# Reading a minibinder's interface with PemK

The starting design is an 87-residue minibinder modelled against the growth inhibitor PemK from Actinomycetes.

Target sequence: MTSGSVPTAHRARKVVYAPDLDGRADPGEVVWTWVVYEDDPTRGKDRPVLVVGRDRHTLLGLMLSSQTHHHDDPAWVGIGVGPWDYEGRPSWVRLDRVLDVPEEGIRREGAILDRALFDVVAARLRNSYSWS

Starting design: MTPEEMRAAIDDESIEYEEVIDAFLRFLKELKESGKLSDEQAAEFKRKAEDRADFYLEDAPPSPEERREFRASLRRLLERVKKALGQ

Folding the sequences together gives this model.
């Protein structure tokens, strides 16, 4: 269960594409996690999240969205279509907030972001949010 | 756009809910650019508006009840924006 986000710079660390490192969910994989609604924590939704880091059993993730208003927002970056959206809608990844995601609560379907697109995300984290 | 015009857009059911969220985000950007909200205030209100869109509008077409709840939630958020503006 994922209960909230924090500013991305507050979790700054080294980011390395490693989806096949050890059979766990690692940077480059999209996973699903239950995200509670801020206004009513008894409610929530299962949301797709791009793994960009790990602190032991807690994953660091960036939420995906298909909302089209993100195309003009520098806090988001487009990652195109992929297996994380069965309707084939383009997705954006949120850059300015990161989720602390308990590893034991995730759902995995093997969705991997392409290295080239991950590198765009990683460059934005380094350039704008103090990641390394 | 004024807070009164934003409230009218929220209440106008002929405006699609995607258009309502877009209008709200533009409204917040205008308040920031004009100096009426600090960068920090505008970012926090933007985050709260996006959290509502993610909860009510993402994944599946929202039910009539969810659409009504989304608009009610935005009305409450607008009142918090108005309070921050001293209104």
């Amino acid at each position: 269960m994922t209960s909230g986000s924090v500013p991305t710079a507050h979790r700054a660390r080294k980011v390395v594409y490693a989806p096949d490192l050890d059979g766990r969910a690692d940077p480059g994989e999209v996973v699903w996690t239950w995200v509670v609604y801020e206004d009513d924590p008894t409610r929530g939704k299962d949301r797709p999240v791009l793994v960009v880091g790990r602190d032991r059993h807690t994953l660091l993730g960036l939420m995906l969205s298909s909302q089209t208003h993100h195309h003009d927002d520098p806090a988001w970056v487009g990652i195109g279509v992929g297996p994380w959206d069965y309707e084939g809608r383009p997705s954006w990844v949120r850059l300015d907030r990161v989720l602390d995601v308990p590893e034991e609560g995730i759902r995995r379907e093997g969705a991997i972001l392409d290295r080239a697109l991950f590198d765009v995300v990683a460059a934005r984290l380094r350039n704008s949010y103090s990641w390394s | 756009m004024t807070p009164e015009e934003m409230r009218a857009a929220i209440d106008d059911e002929s405006i699609e809910y995607e258009e309502v969220i877009d209008a709200f985000l533009r409204f917040l950007k205008e308040l920031k650019e004009s100096g009426k909200l600090s960068d920090e205030q505008a970012a926090e209100f933007k985050r709260k508006a996006e959290d509502r869109a993610d909860f009510y509008l993402e994944d599946a077409p929202p039910s009539p009840e969810e659409r009504r709840e989304f608009r009610a939630s935005l009305r409450r958020l607008l009142e918090r924006v108005k309070k921050a503006l001293g209104q």

The binder's third helix makes most of the contacts, running past target loop residues Y37, E38 and D39 and target arginines R94 and R97. Its second helix rests on target H69, and its fourth reaches target Y37 and R43.

All structures and outcomes here are model predictions, and experiments might show otherwise. Each round applies swaps to the binder and compares the result with the best design so far, the parent sequence.

## The charged face of helix 3

Problem 1. D51 forms a salt bridge with target R94, and F55 lies against target Y37, R43, G44 and K45. Is D51N/F55V likely to hurt the interaction?

Solution. Yes, predicted binding falls sharply, and no reliable pose emerges. Losing either the charge or the large side chain could be responsible.

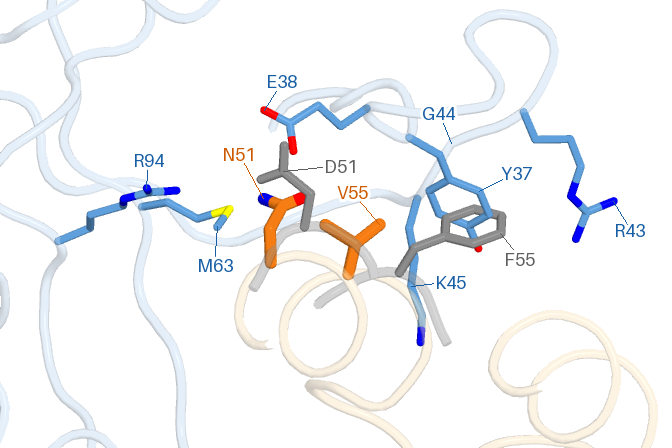
D51N/F55V near target Y37, K45 and R94, with old side chains gray, new ones orange and target residues blue. In every panel, a dashed line is a polar contact in that particular model; the text follows the consensus of the predictions, so the two can differ.

Problem 2. K48 pairs with target E38. Summarise the consequence of K48E.

Solution. Greatly reduced predicted binding, with no dependable placement. Attraction to target E38 probably turns into repulsion.

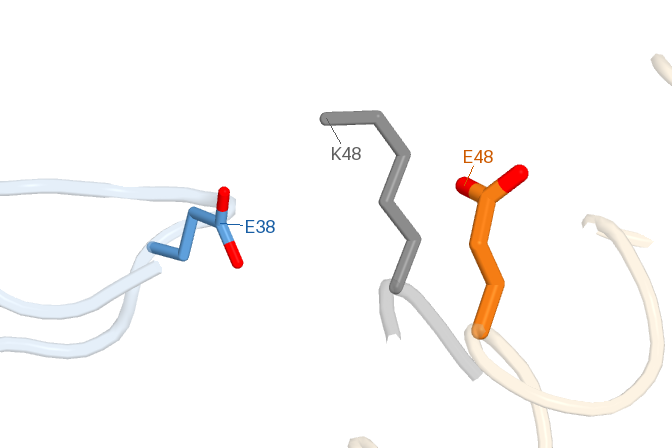
K48E beside target E38.

Problem 3. D22, in helix 2, grazes target H69, while E50 bridges to target R94 near target D73. Should D22Y/E50M be carried forward?

Solution. No, it seems to undermine modelled binding badly, leaving the pose uncertain. The lost bridge is a plausible cause, but neither swap is tested alone.

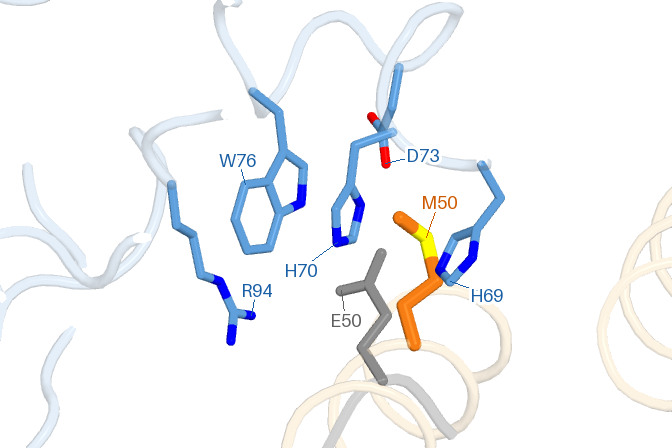
E50M near target H70, D73 and R94.

Problem 4. Binder R47 pairs with target E38 but presses against the like-charged target R97. Label R47Y as gain, loss or neutral.

Solution. A large predicted gain, and R47Y enters the parent sequence. Y47 packs against target S5, E38 and R97. Binder E44 now bridges to target R97, while D51 loses its bridge to target R94. The ring likely keeps the packing while removing repulsion.

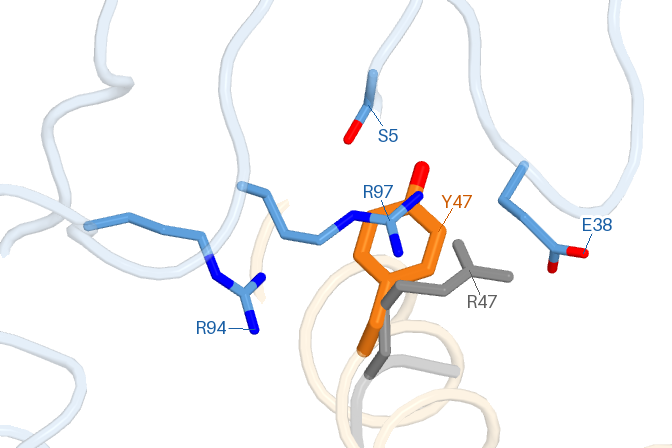
R47Y among target S5, E38, R94 and R97.

Problem 5. K46 pairs with target D73 near target R94, and E69, in helix 4, pairs with target R43. Evaluate K46F/E69D: better, worse or equivalent?

Solution. A worse binder in the prediction. F46 only brushes target R94, and the shorter D69 holds no stable contact. Either missing salt bridge could account for it.

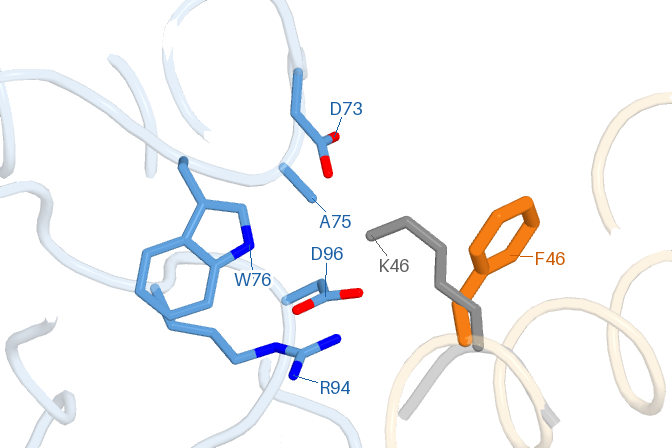
K46F near target D73, W76 and R94.

## The middle of helix 3 and its flanks

Problem 6. D51 now touches target E38 and hydrogen-bonds to its backbone. Is D51I likely to hurt?

Solution. Yes, predicted binding weakens. I51 leans on target Y37 instead, and binder K48 loses its bridge to target E38. A bulky nonpolar group may unsettle this polar patch.

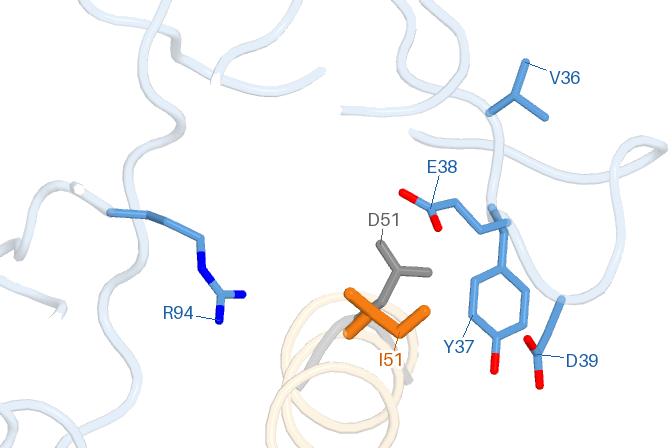
D51I beside target Y37, E38 and D39.

Problem 7. K46 still pairs with target D73, and D51 contacts target E38. Summarise the consequence of K46V/D51K.

Solution. Much weaker predicted binding. V46 makes no lasting contact, and K51 merely skims target S3, V35 and V36. Both positions give up polar partners, and their contributions cannot be separated.

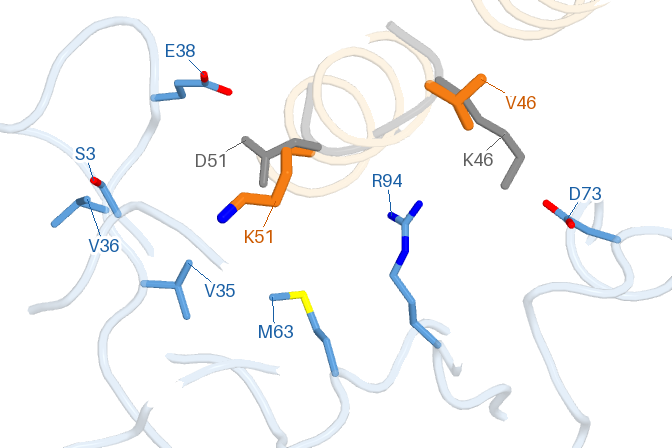
K46V/D51K with target V35, V36, E38 and D73.

Problem 8. F55 covers target Y37, R43, G44 and K45, with a backbone hydrogen bond to the last. Should F55M be carried forward?

Solution. Yes, it appears to boost predicted binding and joins the parent sequence. M55 keeps that bond, leaves target R43, and reaches target V35 and R47. Flexible methionine probably follows this surface better than a rigid ring.

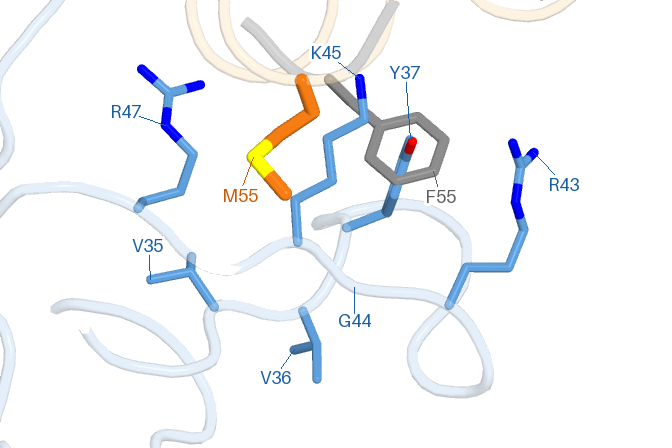
F55M among target V35, Y37, K45 and R47.

Problem 9. E44 forms a salt bridge with target R97. Label E44T as gain, loss or neutral.

Solution. Neutral in the model, so E44 stays. T44 has no consistent partner, suggesting that this bridge contributes little.

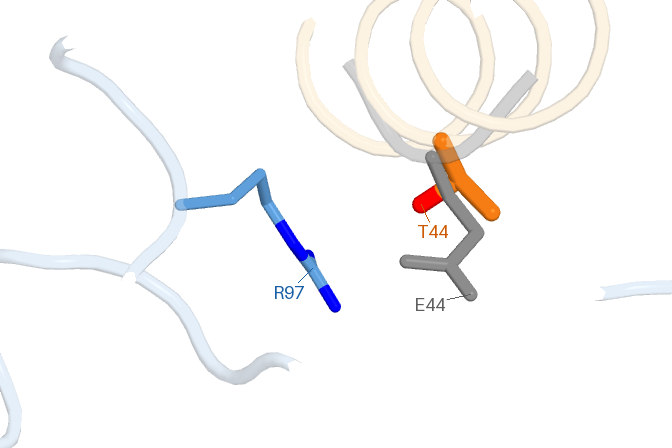
E44T near target R97.

Problem 10. Y47 hydrogen-bonds to target S5 and rests on target E38 and R97. Evaluate Y47E: better, worse or equivalent?

Solution. A far worse predicted binder. E47 bridges to target R94 and R97, but the bond to target S5 disappears, as does binder E44's bridge. Charge pairing apparently cannot replace tyrosine's ring and hydroxyl.

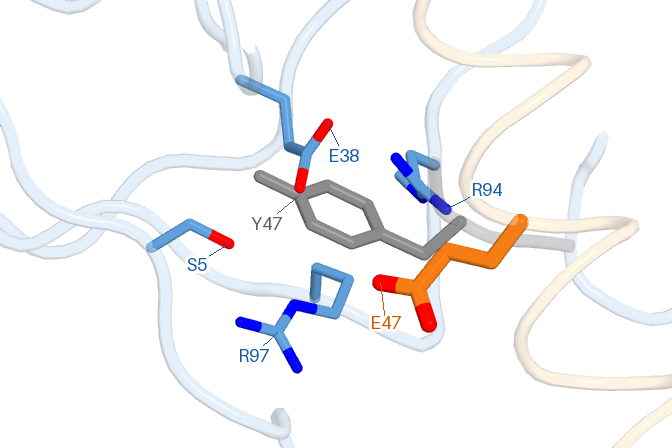
Y47E with target S5, E38, R94 and R97.

Problem 11. R52 pairs with target E38 and lies against target D39. Is R52A likely to hurt?

Solution. Yes, predicted binding drops steeply. A52 makes no sustained contact, probably because it lacks both the reach and the positive charge to engage this acidic loop.

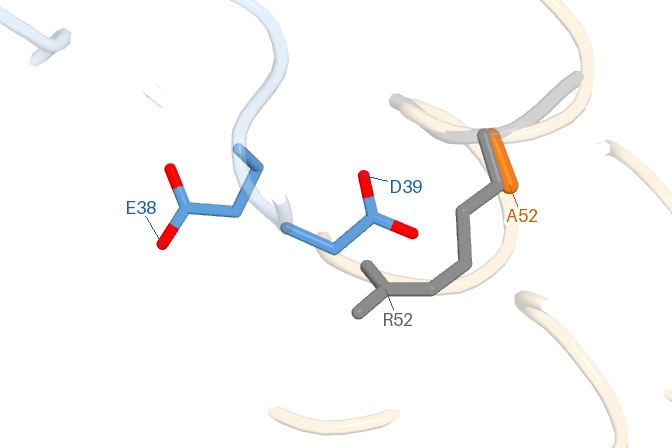
R52A beside target E38 and D39.

## The histidine edge and the charged patches

Problem 12. A53 grazes target Q67 and H69, while A60, in the loop after helix 3, touches target R89. Summarise the consequence of A53E/A60N.

Solution. Enhanced predicted binding, and both swaps enter the parent sequence. E53 packs against target Q67 and H69 and hydrogen-bonds to the histidine, while N60 bonds to target E87. Binder I21 and L25 leave target H69. The new polar contacts plausibly outweigh that loss, though neither swap is isolated.

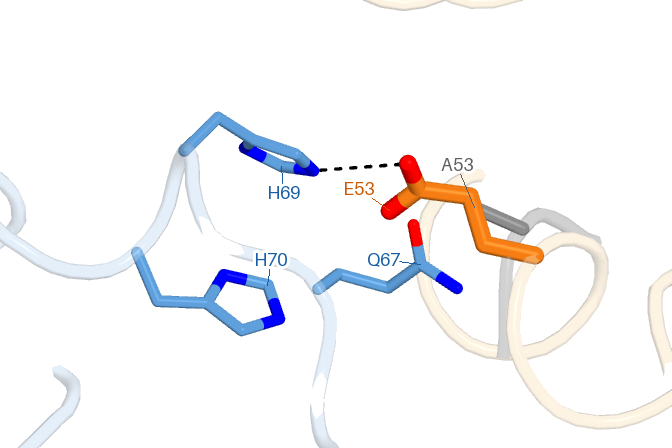
A53E near target Q67, H69 and H70.

Problem 13. Y47 now contacts target S5, R94 and R97, hydrogen-bonding to the serine. Should Y47L be carried forward?

Solution. No, it severely undermines modelled binding. L47 touches only target R97. Hydrophobicity alone seems insufficient where tyrosine offers a broad face and a polar tip.

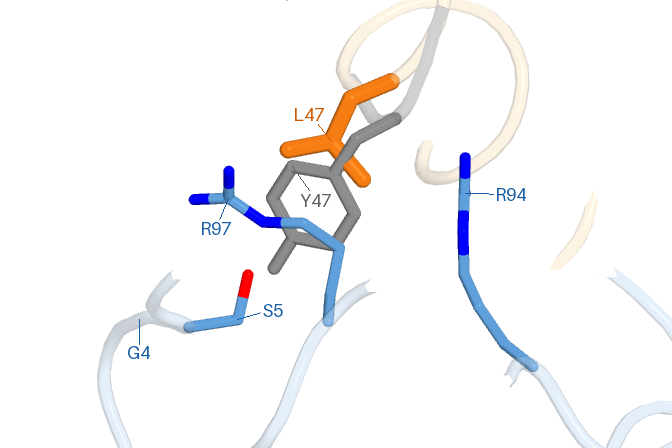
Y47L with target S5, R94 and R97.

Problem 14. D22 lightly touches target H69, while E50 rests on target H70 and bridges to target R94. Label D22N/E50M as gain, loss or neutral.

Solution. A large predicted loss. N22 hydrogen-bonds to target H69, but M50 shifts to target Q67, without the bridge. E50M also features in round 3, making it the likelier cause, although position 22 changes both times.

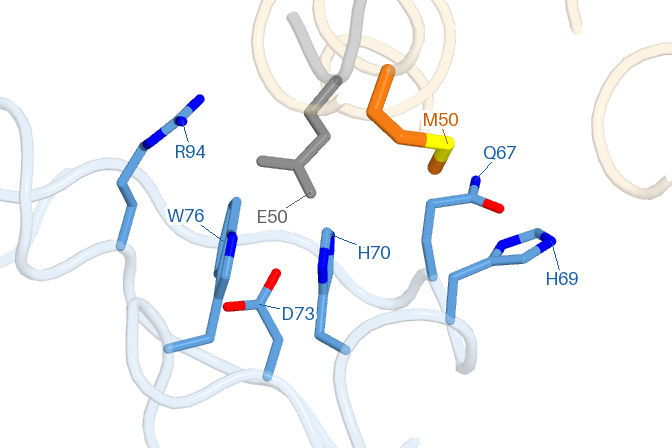
E50M among target Q67, H70 and R94.

Problem 15. R52 bridges to target E38 and D39, and E53 engages target Q67 and H69. Evaluate R52A/E53A: better, worse or equivalent?

Solution. A much worse binder by prediction. A52 loses hold of the acidic loop, and A53 only brushes its former partners. R52A alone is very costly in round 11, so it may explain much of this.

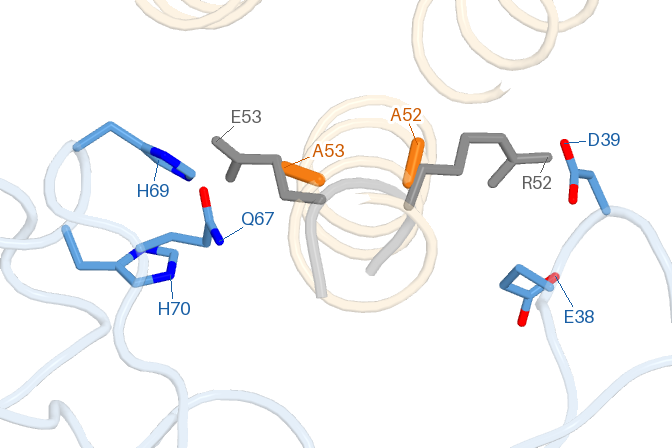
R52A/E53A with target E38, D39, Q67 and H69.

Problem 16. D51 now makes only glancing contact with target E38 and M63. Is D51T likely to hurt?

Solution. No, the predicted interaction stays about the same, and D51 remains. T51 has no regular partner. With aspartate now so loosely engaged, a small polar substitute may cost little.

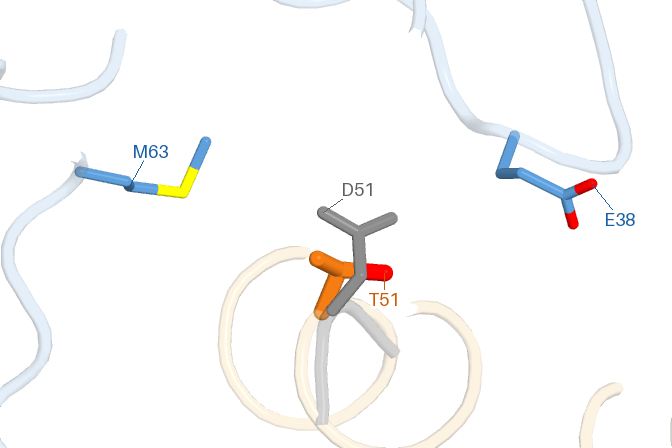
D51T near target E38 and M63.

## What PemK wants from a binder

The best design carries R47Y/A53E/F55M/A60N. It is predicted to bind far better than the start, with a confidently modelled interface.

Final design: MTPEEMRAAIDDESIEYEEVIDAFLRFLKELKESGKLSDEQAAEFKYKAEDREDMYLEDNPPSPEERREFRASLRRLLERVKKALGQ

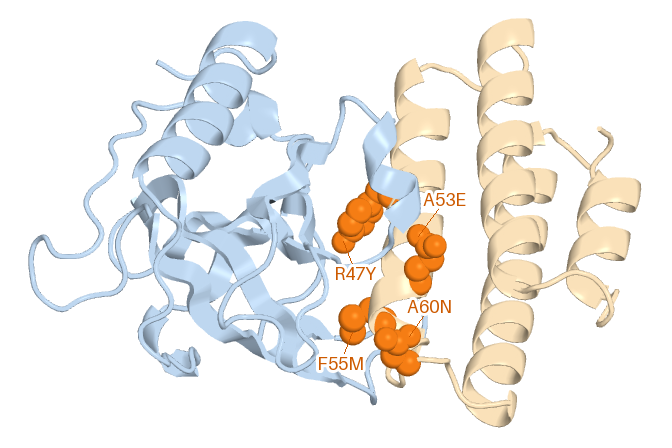
The final complex, with the target pale blue, the binder pale orange and side chains changed from the start as orange spheres.

The predictions favor an interface carried by helix 3. They prefer tyrosine at binder position 47, against target S5, R94 and R97, and methionine at 55, against target V35, Y37, K45 and R47. Positive side chains at 48 and 52 suit the acidic loop around target E38 and D39.

Evidence from paired swaps, which is less certain, favors E53 with N60 for hydrogen bonds to target H69 and E87. It also supports keeping K46 opposite target D73 and E50 opposite target R94. Positions 44 and 51 each tolerate threonine.

The predictions argue against arginine, glutamate or leucine at 47, glutamate at 48, isoleucine at 51, and trimming R52 to alanine.